A binder for this site on primosomal replication protein N, from Betaproteobacteria, faced a mixed chemical problem. A short helix and the neighbouring strands exposed leucines and aromatic rings among charged side chains, and a C-terminal tail lay alongside. Covering the greasy parts meant also accommodating the polar groups between them.

Target sequence: MLTGKLLELAALRYTPAGIPALNFRIVHHSQQVEAGSPRLVECEMPALALGQTALLLAGAKPGDALRLTGFLAAKSLKSRTPVLHVNEIEFLEGIDHGI

Starting nanobody (VHH): EVQLVESGGGLVQAGDSLRLSCTASGRISSNANVAWFRQAPGKEREFVSVIFLRRGTTDYADSVRGRFSISADSAKNTVYLQMNSLKPEDTAVYYCAVLTLRPRGSGSPRGYDEHWGQGTQVTVSS

Residues were numbered sequentially along each chain, without an antibody numbering scheme. All structures and binding outcomes were computed predictions, and none was checked by experiment.

In the starting model, the binder's F37, F47, V50 and F52 gathered around target L55, while its L99, L101 and Y112 covered target L56. Binder R54 and R104 formed salt bridges with target D64 and E90, respectively. A script chose the substitutions and applied each trial to the best design so far, called the template.

The first trial was L101I, in CDR3, and predicted affinity held. Leucine had lain against target L56, F91 and I95. Isoleucine kept F91 and I95 but let go of L56, while CDR1 gained hydrogen bonds to D96 and I99 in the target's tail. These shifts may have offset each other, and the template was unchanged.

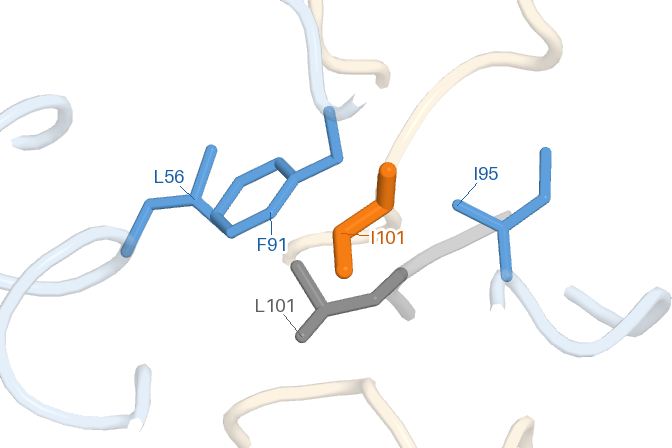
L101I beside target L56, F91 and I95, with the old side chain gray, the new one orange and target residues blue. The close-ups each come from a single predicted structure, whose polar contacts are dashed; the description keeps to bonds found in a majority of the models.

The next trial paired R55D in CDR2 with R104K in CDR3, and the variant was predicted to perform worse than the template. Binder R55 had rested on target G59 and hydrogen-bonded to the A60 backbone, while R104 had touched target L92 and paired with E90. The variant could not be placed reliably. Aspartate is a poor partner for a backbone carbonyl, and lysine offers fewer hydrogen bonds than arginine, but neither could be blamed separately. Both arginines stayed.

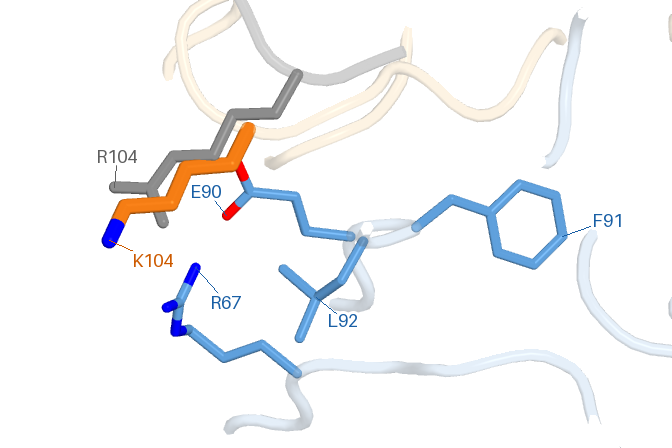
R104K with target R67, E90, F91 and L92.

Under N31H in CDR1 and L101R in CDR3, modelled affinity moved upward. Binder N31 had contacted target I95 and D96, whereas histidine only grazed D96. Arginine at 101 gave up target L56 and I95, lay against F91 and D96, and formed a salt bridge with D64. Its long aliphatic stem and charged tip plausibly suited a spot where a ring and a carboxylate were both within reach. Binder R27 and S29 also gained backbone hydrogen bonds to target I99. The pair entered the template, with the credit undivided for now.

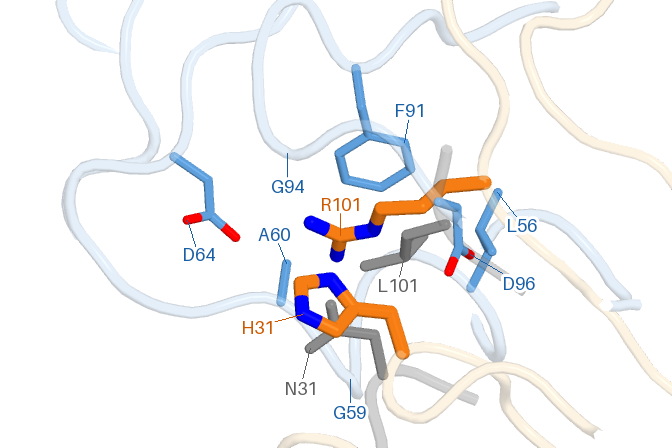
L101R and N31H with nearby target residues, including L56, D64, F91 and D96.

As a result of L99E and R104G, both in CDR3, predicted affinity fell sharply. Binder L99 had sat against target Q52 and L55, and R104 had held E90 through a salt bridge and a backbone hydrogen bond. No dependable binding arrangement emerged for the variant. A carboxylate beside the hydrophobic helix face and the removal of an ion pair were both possible causes, and neither substitution was kept.

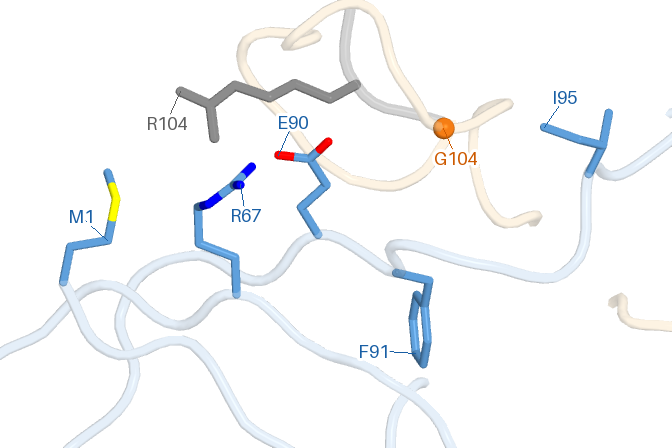
R104G, with the variant laid onto the earlier design's pose, near target R67, E90, F91 and I95.

The T57S variant, in CDR2, performed on par with the template in the prediction. Neither threonine nor serine made a lasting contact with the target, so removing a methyl group apparently mattered little. T57 remained.

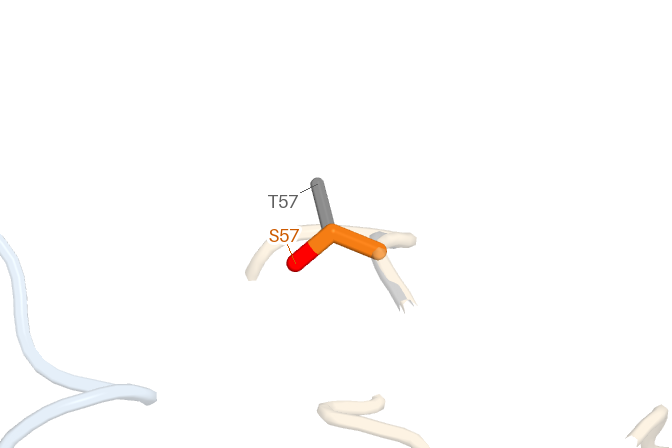
T57S, with no target residue close enough to be drawn.

Under R102Y, in CDR3, computed affinity moved downward. Arginine had hydrogen-bonded to the backbone of target D96 and G98. Tyrosine merely brushed target F91 and I95, and binder R104 lost its backbone hydrogen bond to E90. A flexible hydrogen-bond donor seemed to suit the exposed tail better than a ring with little to lie against, and R102 was retained.

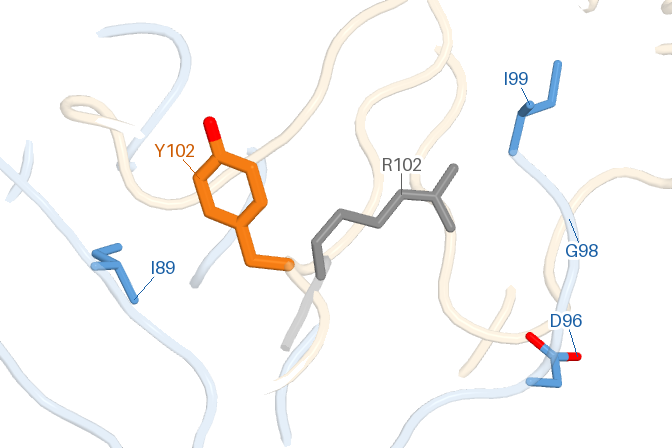
R102Y with target I89, D96, G98 and I99.

With N33Y in CDR1 and L99F in CDR3, predicted affinity decreased steeply. Binder N33 had hydrogen-bonded to the backbone of target L55 and L56, and L99 had touched the same helix at Q52 and L55. The model found no trustworthy placement for the variant. Crowding by one or both rings was a reasonable guess, although this trial could not tell them apart. The template stayed as it was.

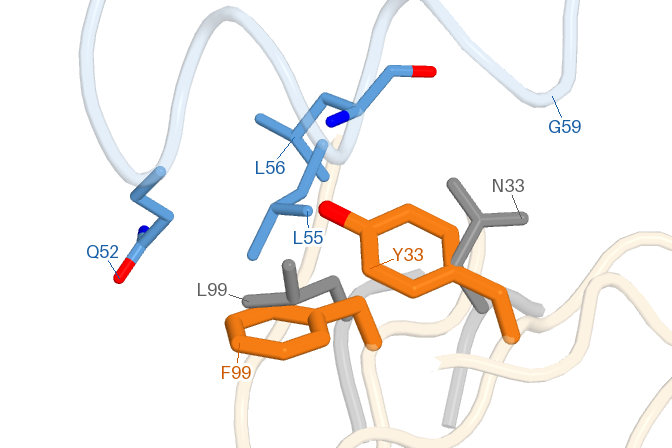
N33Y and L99F with target Q52, L55, L56 and G59.

The G107P variant, in CDR3, was predicted to outperform the template. Neither residue had a persistent target contact. Elsewhere, binder H115 came to rest on target I99, and an unfavourable approach between binder R104 and target R67 disappeared, though binder T100 and R102 lost hydrogen bonds to the backbone of target I99 and G98, respectively. Proline restricts the backbone and may have steadied the loop, but the contacts alone did not explain the gain. P107 was carried forward.

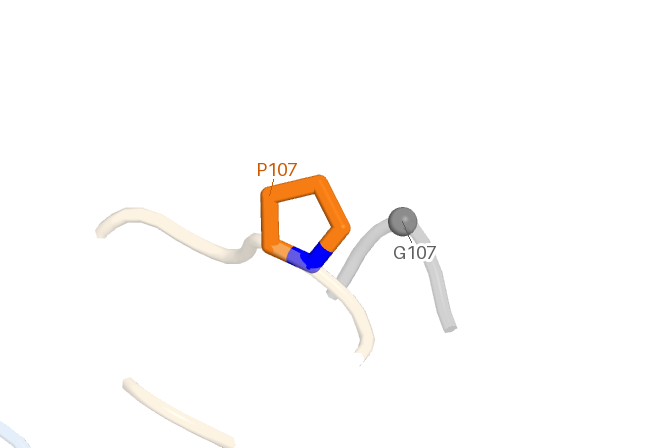
G107P, with the old binder laid onto the new pose and no target residue close enough to be drawn.

Under Y112D, in CDR3, modelled affinity dropped a long way. Tyrosine had covered target Q52 and L56, and with aspartate the complex had no well-defined arrangement. A short, charged side chain probably could not replace a broad ring over an exposed leucine. Y112 stayed.

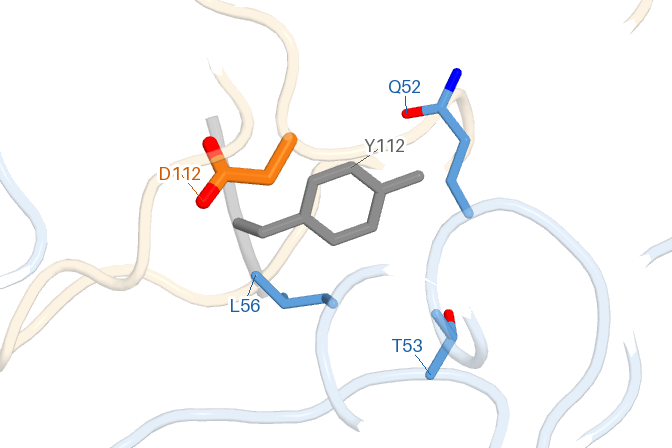
Y112D with target Q52, T53 and L56.

After V50I, in CDR2, predicted affinity held steady. Both side chains touched target L55, but with isoleucine present, binder F52 no longer did. The extra carbon seemed only to redistribute contact around an already covered leucine, and the template kept valine.

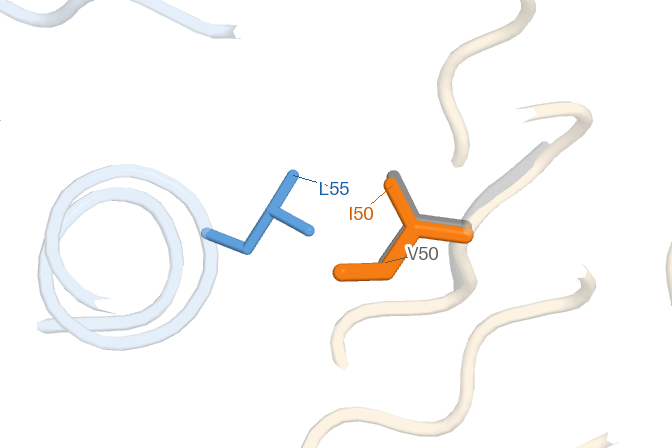
V50I with target L55.

The variant carrying P109T and R110Q, both in CDR3, was computed to be about level with the template. Binder P109 had skimmed target N87 and E88, and R110 had skimmed E88 and I89. Neither replacement stayed in touch with the target, which suggested that those glancing contacts had contributed little. The pair was not adopted.

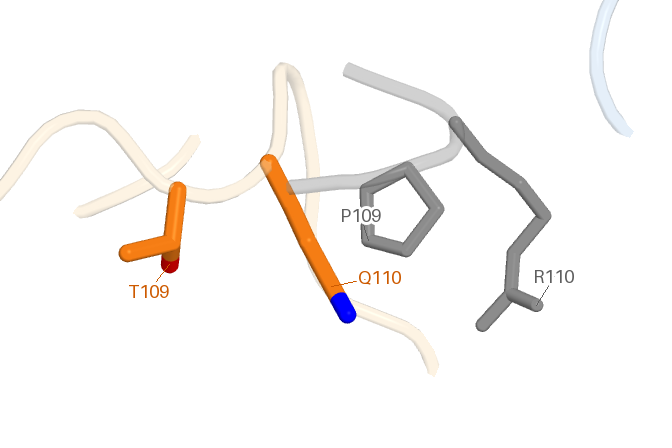
R110Q and P109T, with the old binder laid onto the new pose and no target residue close enough to be drawn.

Under Y112K, predicted affinity moved far downward. Lysine kept no regular contact where tyrosine had covered target Q52 and L56. Binder L99 also lost target Q52 and H115 lost target I99, and new contacts from binder S29 and F52 evidently did not compensate. Since charges of both signs had fared badly at 112, loss of the ring's broad, uncharged surface was the likeliest shared cause. Tyrosine was again retained.

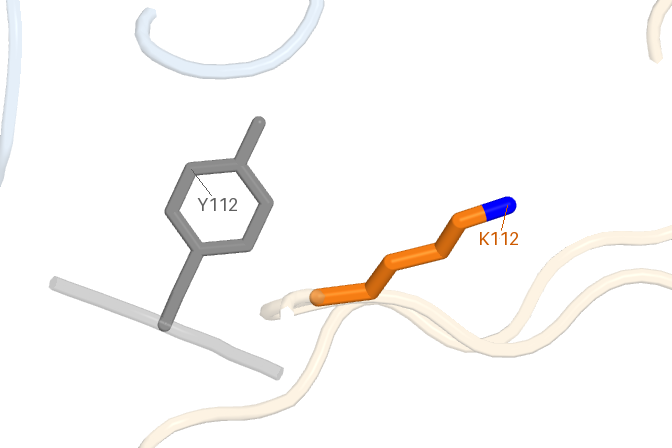
Y112K, with the old binder laid onto the new pose and no target residue close enough to be drawn.

As a result of N33V, in CDR1, computed affinity increased. Asparagine's hydrogen bonds to the backbone of target L55 and L56 gave way to nonpolar contact with the same leucines. Binder F37 gained target Q52, L99 gained L56 and Y112 gained T53, while binder D59 lost target L12. A compact hydrophobic residue apparently let the binder close around the helix, which a bulky tyrosine may have prevented earlier. V33 joined the template.

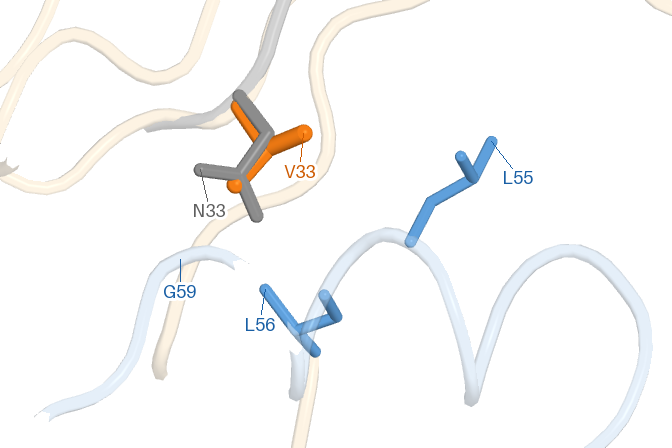
N33V with target L55, L56 and G59.

The variant combining H31N and R101L, which restored both starting residues, was predicted to perform far worse than the template. Asparagine touched target I95, where histidine had barely reached D96. Leucine kept target F91 and I95 and added H97, including a backbone hydrogen bond, but the salt bridge to D64 was gone. CDR1 also lost its hydrogen bonds to target D96 and I99. The new contacts seemed a poor exchange for these polar ones, and H31 and R101 stayed.

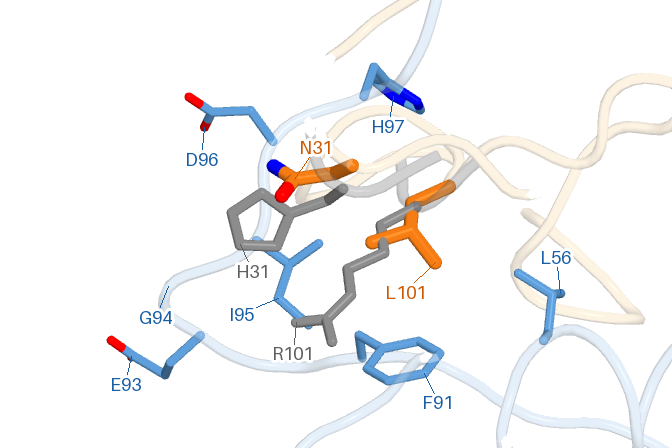
R101L and H31N with nearby target residues, including F91, I95, D96 and H97.

Under L99F alone, modelled affinity did not move appreciably. Leucine had touched target Q52, L55 and L56, and phenylalanine kept Q52 and L56. Backbone pairing with the tail shifted, as binder R27 and S29 released target I99 while R102 and R104 engaged I95. This tolerance pointed toward tyrosine at 33 as the trouble in the earlier N33Y and L99F pair, although the template had changed since. L99 was kept.

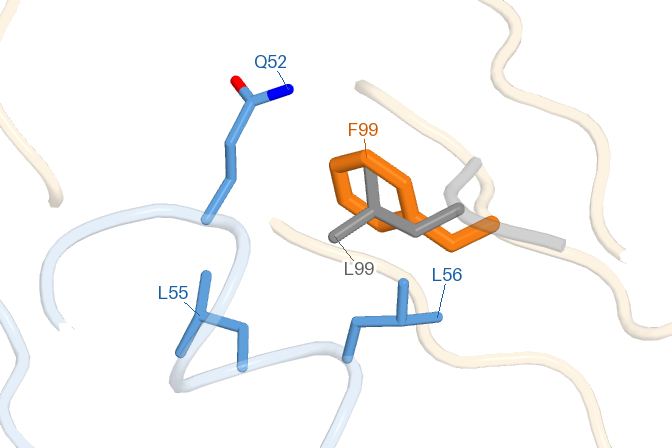
L99F with target Q52, L55 and L56.

With T100V, in CDR3, predicted affinity held. Threonine and the similarly shaped valine both leaned on target I99, so the hydroxyl appeared dispensable. Binder Y112 lost target T53, E114 lost Q52, and R104 again approached the like-charged target R67, with no clear net effect. The template kept T100.

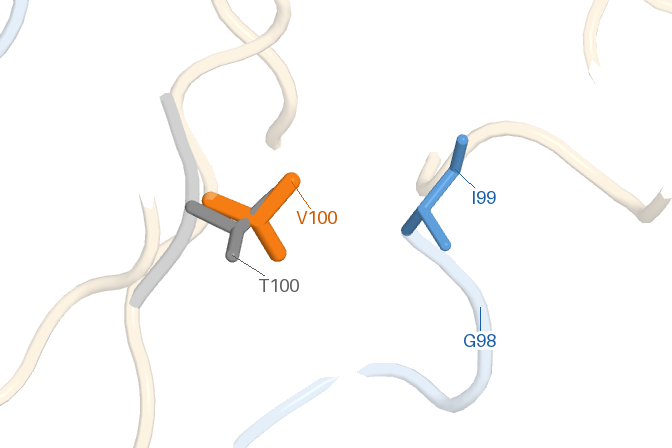
T100V with target G98 and I99.

The F52T variant, in CDR2, performed better than the template in the prediction. Phenylalanine had spanned target L12, L55, A58 and G59, whereas threonine touched only A58 and G59, and binder R55 gained contact with target K61. Smaller coverage did not obviously explain an improvement. Possibly a small side chain let CDR2 settle against the end of the helix, while other residues still covered L55. T52 was carried forward.

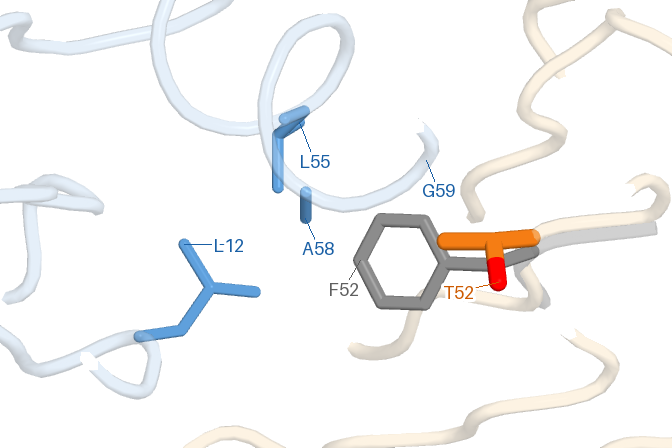
F52T with target L12, L55, A58 and G59.

Under R101L alone, predicted affinity moved sharply downward. Leucine matched arginine's contacts with target F91 and I95 and added L56, but could not pair with D64. Smaller gains and losses occurred elsewhere, including binder F37 leaving target Q52 and Y112 exchanging T53 for Q52. With H31 unchanged, this trial isolated the value of arginine at 101, most plausibly through its salt bridge. R101 stayed.

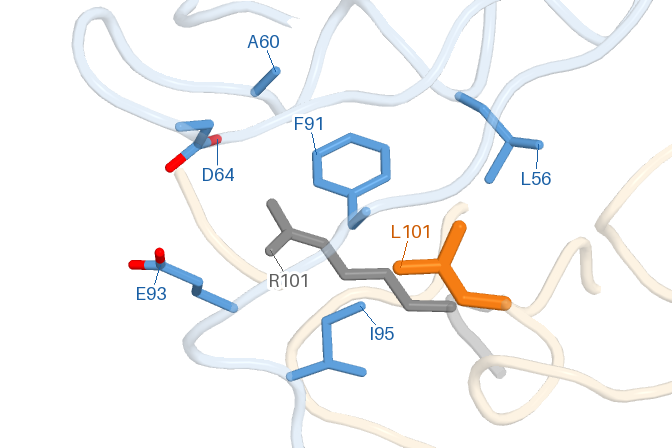
R101L with nearby target residues, including L56, D64, F91 and I95.

The best design overall carried N31H, N33V, F52T, L101R and G107P. It was predicted to bind far better than the starting nanobody, and its interface was modelled with confidence.

Final sequence: EVQLVESGGGLVQAGDSLRLSCTASGRISSHAVVAWFRQAPGKEREFVSVITLRRGTTDYADSVRGRFSISADSAKNTVYLQMNSLKPEDTAVYYCAVLTRRPRGSPSPRGYDEHWGQGTQVTVSS

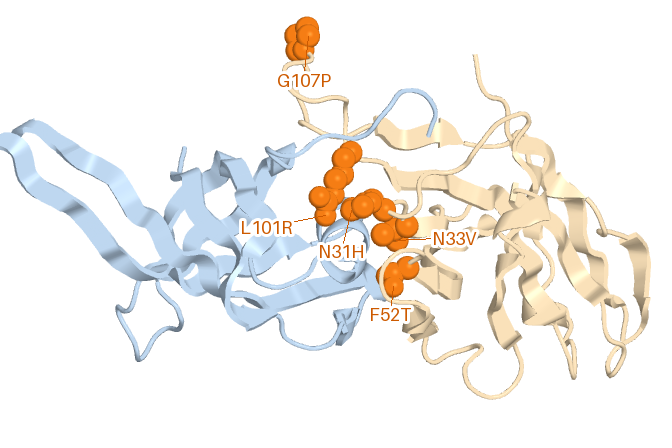
The whole final complex, with the target pale blue, the binder pale orange and the side chains that differ from the start as orange spheres.

Taken together, the predictions favoured a hydrophobic enclosure around target L55 and L56, built from binder V33, F37, F47, V50, L99 and Y112. Within it they preferred a compact nonpolar residue at 33 and tyrosine over either charge at 112, and they tolerated somewhat larger hydrophobic residues at 50 and 99. Beside target A58 and G59, threonine at 52 was preferred to phenylalanine.

At the edge of that patch, the predictions favoured arginine at 101, which could lie along target F91 and I95 while joining binder R54 in pairing with D64. The target's tail was held by backbone hydrogen bonds from binder R27, S29 and R102, and proline at 107 seemed to help indirectly. Histidine at 31 was never tested alone.

The clearest things to avoid were a charge at 112, leucine in place of R101 and tyrosine in place of R102. Bulk at 33, acids at 55 or 99 and replacement of R104 were also suspect, but were disfavoured only in paired substitutions.